Interviewer: What surface does the binder cover?

Designer: A patch of short helices and connecting loops, mixing hydrophobic and basic side chains, on a MerR family DNA-binding transcriptional regulator from the Bacillus cereus group.

Interviewer: The target sequence is: MDCMEGIFTIKQISKMTGLTVHTLLYYEKIGLLNEVSRDINGYRQYSESDISWINFLIRLRITGMSVTGMKLFSNL

The starting antibody Fv is: VH: EVQLVESGPGLVQPSQSLSITCTVSGFSLTSYSVHWVRQSPGKGLEWLGVINLFGVPNYNAAFISRLSITKDNSKSQVFFKMNSLQPNDTAVYYCDRDGIYDYGFDYWGQGTLVTVSA VL: DVLMTQSPLSLPVSLGDQASISCRSSQTLQYSPDNIYLEWYLQKPGQSPKLLIYKASNRLYGVPDRFSGSGSGTDFTLKISRVEAEDLGVYYCFQNYADPLTFGGGTKLEIK

This is the structural model for those sequences.
Amino acid sequence: MDCMEGIFTIKQISKMTGLTVHTLLYYEKIGLLNEVSRDINGYRQYSESDISWINFLIRLRITGMSVTGMKLFSNL
Amino acid sequence: EVQLVESGPGLVQPSQSLSITCTVSGFSLTSYSVHWVRQSPGKGLEWLGVINLFGVPNYNAAFISRLSITKDNSKSQVFFKMNSLQPNDTAVYYCDRDGIYDYGFDYWGQGTLVTVSA
Amino acid sequence: DVLMTQSPLSLPVSLGDQASISCRSSQTLQYSPDNIYLEWYLQKPGQSPKLLIYKASNRLYGVPDRFSGSGSGTDFTLKISRVEAEDLGVYYCFQNYADPLTFGGGTKLEIK
Repeated sequence: MDCMEGIFTIKQISKMTGLTVHTLLYYEKIGLLNEVSRDINGYRQYSESDISWINFLIRLRITGMSVTGMKLFSNL
Repeated sequence: EVQLVESGPGLVQPSQSLSITCTVSGFSLTSYSVHWVRQSPGKGLEWLGVINLFGVPNYNAAFISRLSITKDNSKSQVFFKMNSLQPNDTAVYYCDRDGIYDYGFDYWGQGTLVTVSA
Repeated sequence: DVLMTQSPLSLPVSLGDQASISCRSSQTLQYSPDNIYLEWYLQKPGQSPKLLIYKASNRLYGVPDRFSGSGSGTDFTLKISRVEAEDLGVYYCFQNYADPLTFGGGTKLEIK
């Protein structure tokens, strides 16, 4: 159970964070999210650190930060 | 029994702020996101935003400049605040539970009518 | 924003008729073959909306089997095989694939 707590599908992440699947895919495409590992069937696997990072990105967006600004900040 | 109940002011003057409290029971706010939706004759159903399991909100861009969603997990309450109301903000406001797995908004509050006087 | 277009706007029926409601999205709502982000809600007079169908075709527990959803990509249909009085109200399609989340304009199912 403990090792399974750290692995989430894109739908689970969407439900937990409140971002849509389309937004999560877009963030990955433009480099705001790290390259996501995939399971044996090719579906994305997200971690608890991904959740923390996503919540951070949402907070930045609420402050009015542009996607360009978010990308620059994410490289730190 | 899962239940959401909205409590709001009914009547609001133009340019004033709207505060609505959604009181939930039968589930934990640490396990489910809560969404806000309004319904008006002119615009139908509009999604306003969500507060996630971790207390982080995400807003419809059309409302982000004047909308604040927060919650208190221990009180089982979600708080909706919208500033600078105008007559076209007259609507029934709902809080909704986002269902687990693949389910959508599986439980809705009864809604609270907010009228912004002309 | 994803535009959700429903037709017809009003659907007059007799009890016992079959009813068919169309919903079209301005972009695909499908992440994979098994993941379609289209839902149907029914709002009966004086009530809040209630979820009927998720993932385009899956009935929520307790929804009668006379309701069936179908479609993929951008074109979706809700059918009611034999309309009953309790089915009257406004039907909304809804997408939860892309931000902002958006509803269709509604289809009112009413008696002729």

How should I read the results?

Designer: Every structure and outcome is a computer prediction, not a measurement. Numbering is sequential along each chain. Binder residues are marked VH or VL; all others are the target's. Each variant is built on and compared with the incumbent, the best design so far.

Interviewer: Take VH p.Leu53Ile with VH p.Tyr101Asp. The leucine rests on Met16, and the tyrosine grazes Lys11 and Lys15.

Designer: The pair is predicted to boost binding and becomes the incumbent. VH Ile53 keeps the Met16 contact, while VH Asp101 only skirts the lysines. Their positive charge may favor an acid nearby, but neither substitution is tested alone.

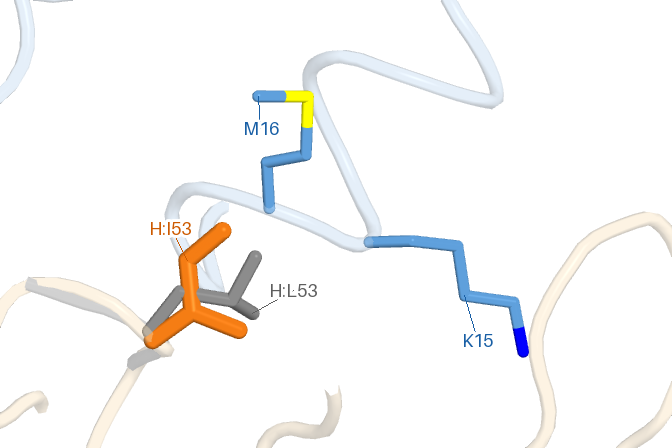
VH p.Leu53Ile beside target Lys15 and Met16, with the old side chain gray, the new one orange and the target blue. Only one of the repeated predictions is pictured each time, with dashes for its possible hydrogen bonds; only those that persist from model to model count as bonds in the text.

Interviewer: What about VL p.Tyr37Trp? That tyrosine lies against Lys11 and Val21.

Designer: It is predicted to diminish binding. Tryptophan touches the same residues, but VL Lys55 now sits near Lys11, and VH Asn58 loses its hydrogen bond to Gly18. The larger ring may shift the fit and bring like charges together.

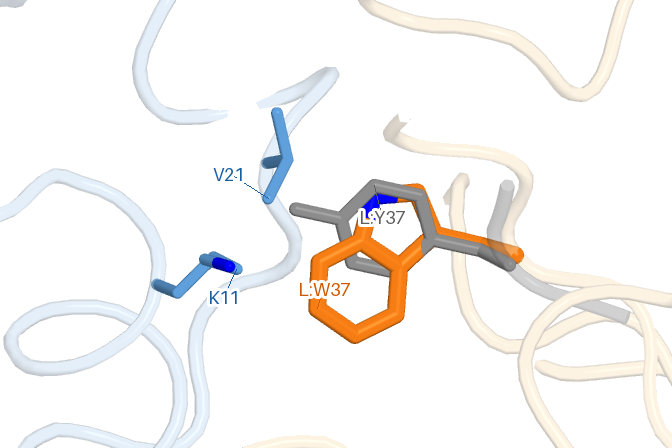
VL p.Tyr37Trp with target Lys11 and Val21.

Interviewer: VH Ser33 hydrogen-bonds to the Lys15 backbone. What does VH p.Ser33Asn do?

Designer: A boost in binding is predicted, so it carries forward. Asparagine keeps that bond, VH Asn58 trades its Gly18 bond for contact with Ile58, and VH Tyr59 meets Ile62. The longer side chain may let the neighboring loop settle better.

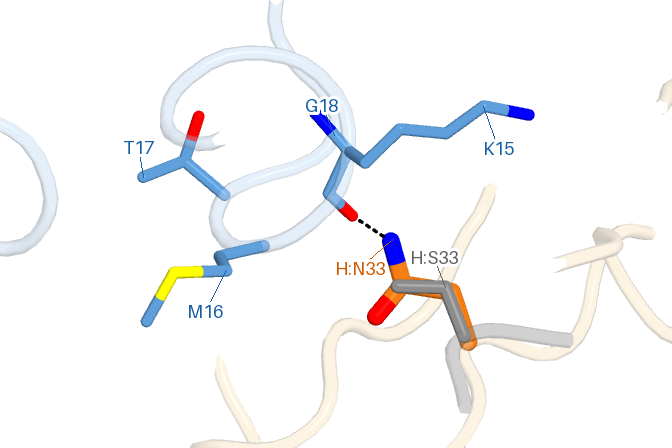
VH p.Ser33Asn near target Lys15, Met16, Thr17 and Gly18.

Interviewer: And VH p.Asp102Gly, where the aspartate forms a salt bridge with Lys11?

Designer: Predicted binding diminishes sharply. The bridge goes, as do backbone hydrogen bonds from VH Gly99 and VH Tyr103 to Lys15. Glycine removes a complementary charge and probably loosens the loop.

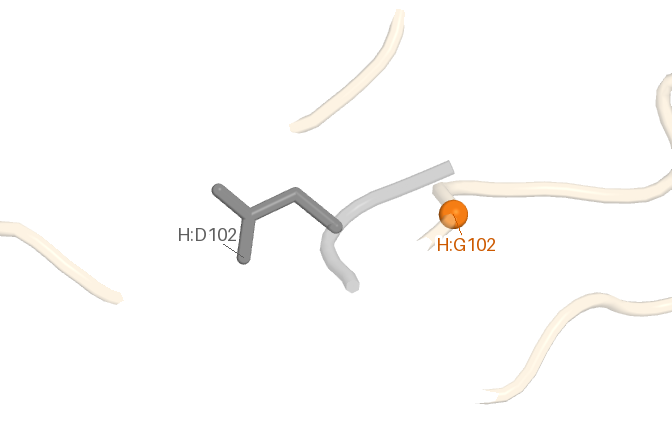
VH p.Asp102Gly, with the old binder overlaid on the new pose and no target residue near enough to draw.

Interviewer: How about VH p.Pro57Arg with VL p.Asn96Glu? The proline sits on Ile62, and the asparagine brushes Thr20.

Designer: Together they are expected to diminish binding. VL Glu96 gains a salt bridge to Lys15, but VH Arg57 hardly reaches Ile62, and VH Gly99 loses its Lys15 bond. Those losses may outweigh the new charge pair.

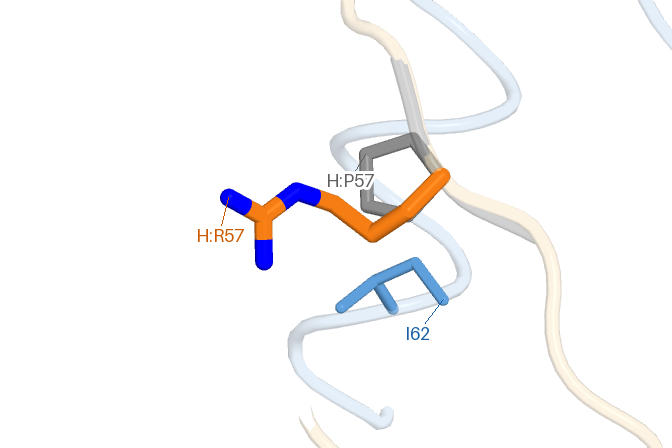
VH p.Pro57Arg beside target Ile62.

Interviewer: Consider p.Asn35Leu, p.Lys55Ile and p.Ala98Gln, all in VL. The asparagine and lysine graze Lys11, while the alanine contacts His22.

Designer: The prediction is diminished binding. VL Gln98 still meets His22, VL Ile55 has no lasting contact, and VL Leu35 leans on Lys11. The salt bridge from VH Asp102 disappears, so hydrophobic contact may be a poor trade for charge pairing at Lys11.

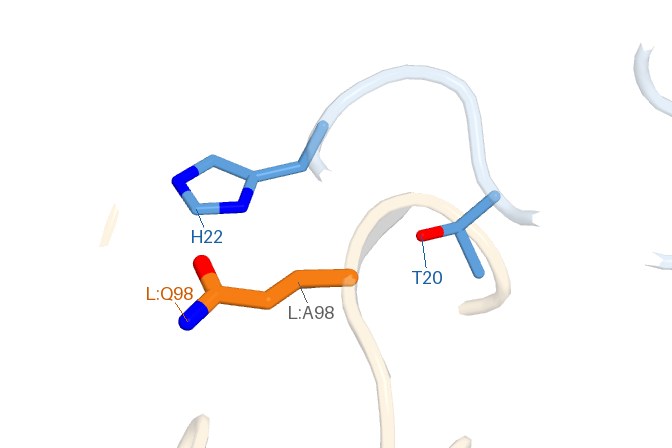
VL p.Ala98Gln with target Thr20 and His22.

Interviewer: VH Ile53 rests on Met16. What happens with VH p.Ile53Tyr?

Designer: This is predicted to diminish binding. Tyrosine still contacts Met16, but VH Ile100 moves against Gln12 and Met16, and VH Gly99 lets go of Lys15. A compact aliphatic residue seems to fit better than a ring.

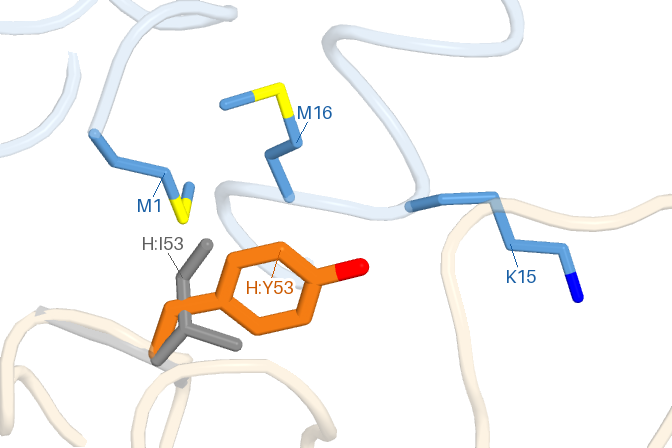
VH p.Ile53Tyr near target Met1, Lys15 and Met16.

Interviewer: What of VL p.Asn96Ala, at the asparagine that brushes Thr20?

Designer: Predicted binding is essentially unchanged, and the incumbent stays. Alanine brushes Thr20 too, suggesting that the amide adds little.

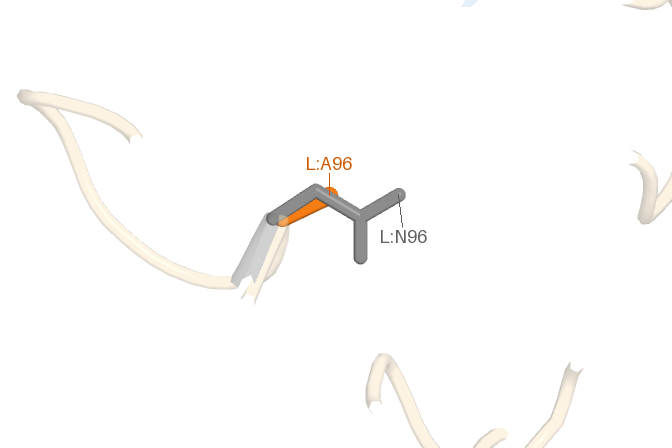
VL p.Asn96Ala, with no target residue close enough to show.

Interviewer: Suppose VH p.Val56Tyr, VH p.Asp98Glu and VL p.Tyr31Arg come together. The valine contacts Asn55, Ile58 and Arg59, and the aspartate pairs with Lys15. The tyrosine covers Ile10, Val21 and Leu25 and hydrogen-bonds to Arg44.

Designer: They are predicted to diminish binding greatly, and no reliable bound arrangement emerges. Crowding at VH 56, a longer acid at Lys15 or an arginine facing Arg44 could each contribute.

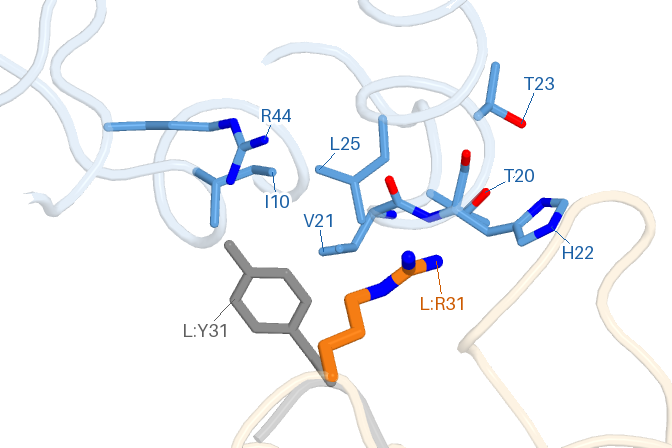
VL p.Tyr31Arg overlaid on the earlier design's pose, near target Ile10, Val21, Leu25 and Arg44.

Interviewer: And VH p.Asn58Leu with VL p.Asn35Asp and VL p.Leu101Tyr? The VH asparagine contacts Ile58, the VL asparagine grazes Lys11, and the leucine skims Thr20.

Designer: This variant is predicted to boost binding and takes over as incumbent. VH Leu58 nestles against Leu19 and Ile58, and VL Tyr101 lies on Thr20 while hydrogen-bonding to the Gly18 backbone. VL Asp35 stays peripheral, and VL Asp99 loses contact with Thr20 and Thr23. Better hydrophobic coverage and the new bond are plausible causes, though the credit cannot be divided.

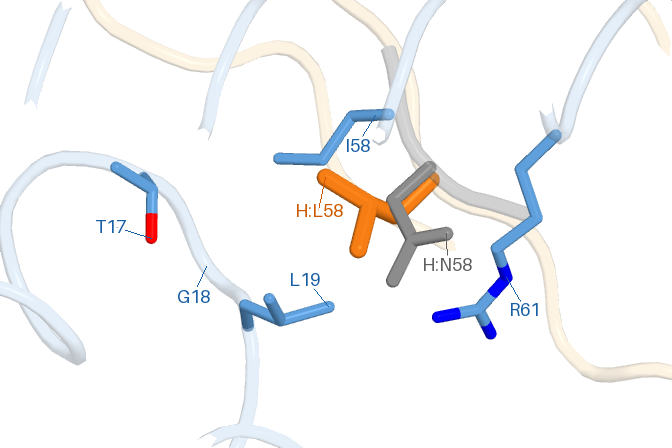
VH p.Asn58Leu among target Gly18, Leu19, Ile58 and Arg61.

Interviewer: What about VH p.Asn52Arg with VL p.Asp35Ser? The asparagine hydrogen-bonds to the Thr17 backbone and Asn55; the aspartate is at the fringe of Lys11.

Designer: Binding is predicted to diminish steeply, with no trustworthy placement on the target. Arginine may be too long for that snug polar site, though the serine's share is unknown.

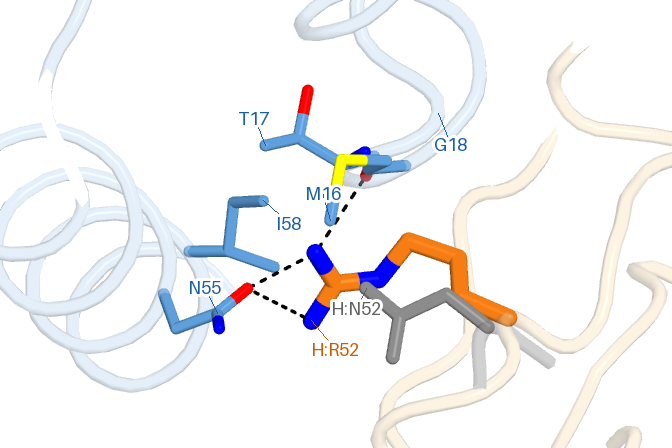
VH p.Asn52Arg near target Thr17, Asn55 and Ile58.

Interviewer: How does VH p.Asp102Gly fare alongside VL p.Asp35Gly? The VH aspartate bridges to Lys11, which the VL aspartate only grazes.

Designer: The model has them diminishing binding. VH Gly102 merely skims Lys15, and VL Gly35 makes no consistent contact. Losing the bridge again looks costly, though the contacts don't explain why the drop is milder this time.

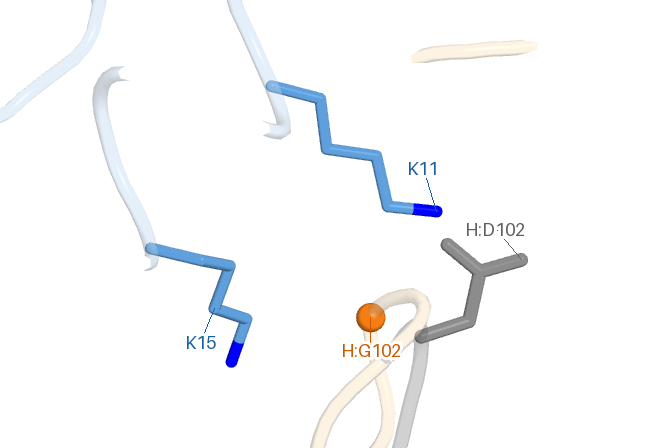
VH p.Asp102Gly with target Lys11 and Lys15.

Interviewer: VH Ile100 lightly touches Lys15. What does VH p.Ile100Val change?

Designer: It leaves predicted binding about level, so the incumbent stands. Valine touches Lys15 just as lightly, and the missing carbon appears dispensable.

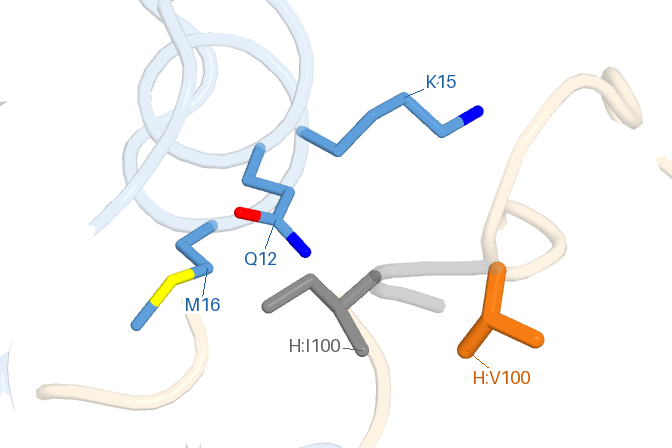
VH p.Ile100Val near target Gln12, Lys15 and Met16.

Interviewer: Take VL p.Ser32Glu with VL p.Tyr37Ile. The serine has no regular partner, and the tyrosine lies against Lys11 and Val21.

Designer: No real change in binding is predicted, and neither is kept. VL Ile37 holds Val21 but loses Lys11, while VL Glu32 reaches Tyr43. Either isoleucine suffices or the new contact offsets a loss.

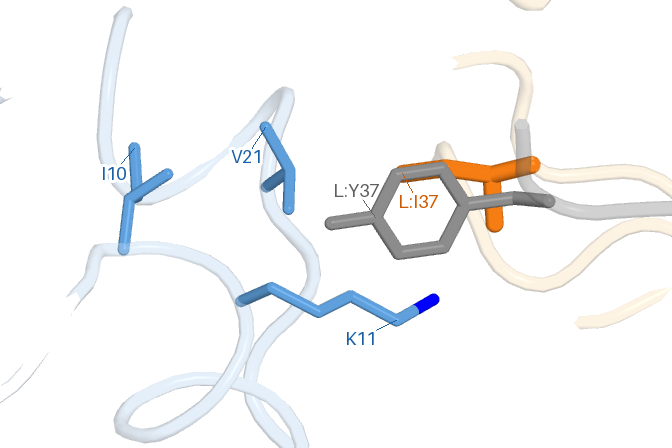
VL p.Tyr37Ile beside target Ile10, Lys11 and Val21.

Interviewer: And VH p.Asn33Ser with VL p.Tyr37Ala? The asparagine bonds to the Lys15 backbone, and the tyrosine is that same neighbor of Lys11 and Val21.

Designer: Expected binding diminishes substantially. Serine keeps the backbone bond, but alanine falls out of contact. VH Asp102 loses Lys11, and VL Tyr31 loses Leu25 and Arg44. Undoing an earlier gain probably hurts, and alanine may leave the surrounding contacts unsupported.

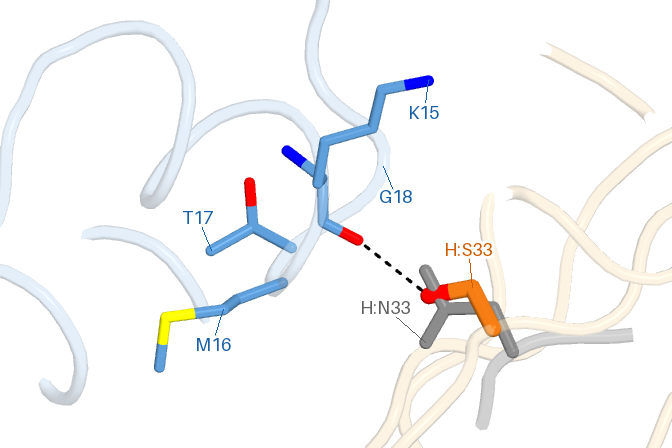
VH p.Asn33Ser near target Lys15, Met16, Thr17 and Gly18.

Interviewer: What about VL p.Tyr31Leu? The tyrosine covers Ile10, Val21 and Leu25 and bonds to Arg44.

Designer: Binding is predicted to hold roughly steady, and the incumbent remains. Leucine only brushes the hydrophobic residues and cannot make the Arg44 bond. The tyrosine apparently matters less than its contacts suggest.

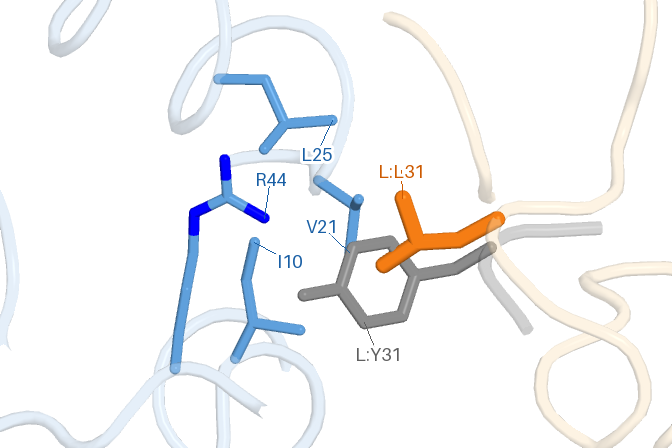
VL p.Tyr31Leu with target Ile10, Val21, Leu25 and Arg44.

Interviewer: And VH p.Val50Asp with VH p.Asp98Thr? The valine skims Gly18, and the aspartate forms a salt bridge with Lys15.

Designer: The pair is predicted to diminish binding severely, and the model finds no convincing complex. Threonine cannot make the salt bridge, and the new aspartate may bury an unpaired charge. Either could be responsible.

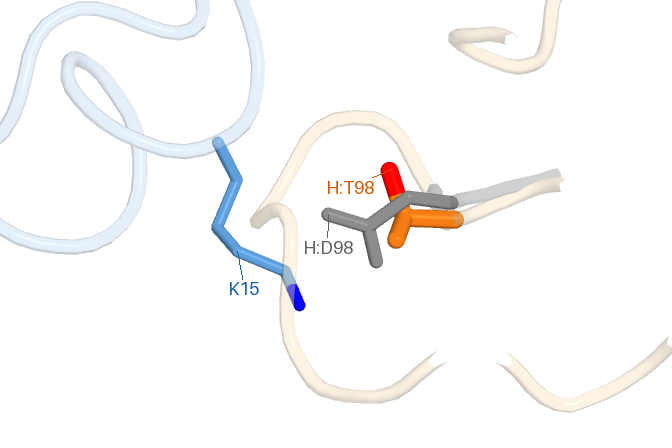
VH p.Asp98Thr overlaid on the earlier design's pose, beside target Lys15.

Interviewer: Which design comes out best?

Designer: The one carrying VH p.Ser33Asn, p.Leu53Ile, p.Asn58Leu and p.Tyr101Asp, with VL p.Asn35Asp and p.Leu101Tyr. It is predicted to bind far better than the start, with a confidently modelled interface.

Its sequence is: VH: EVQLVESGPGLVQPSQSLSITCTVSGFSLTSYNVHWVRQSPGKGLEWLGVINIFGVPLYNAAFISRLSITKDNSKSQVFFKMNSLQPNDTAVYYCDRDGIDDYGFDYWGQGTLVTVSA VL: DVLMTQSPLSLPVSLGDQASISCRSSQTLQYSPDDIYLEWYLQKPGQSPKLLIYKASNRLYGVPDRFSGSGSGTDFTLKISRVEAEDLGVYYCFQNYADPYTFGGGTKLEIK

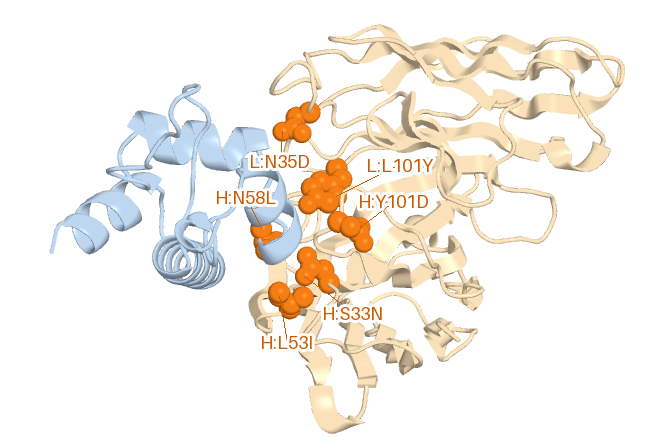
The final complex, with the target pale blue, the binder pale orange and side chains that differ from the start as orange spheres.

Interviewer: So what does this target want from a binder?

Designer: The predictions favor acids facing its lysines: VH Asp102 at Lys11 and, on less direct evidence, VH Asp98 at Lys15. They favor hydrogen bonds to its backbone, from VH Asn33 at Lys15, VH Asn52 at Thr17 and VL Tyr101 at Gly18. Compact hydrophobic residues suit the adjoining patch: VH Ile53 on Met16, VH Val56 and VH Leu58 around Ile58, and VH Pro57 on Ile62. Val21 seems to need a sizeable neighbor at VL 37, such as tyrosine or perhaps isoleucine. Several of these preferences rest on combined substitutions.

VL 31, VL 96 and VH 100 tolerate the smaller residues tried. The predictions argue against tyrosine at VH 53, tryptophan at VL 37 and glycine at VH 102 and, more tentatively, against adding arginines opposite this already basic surface.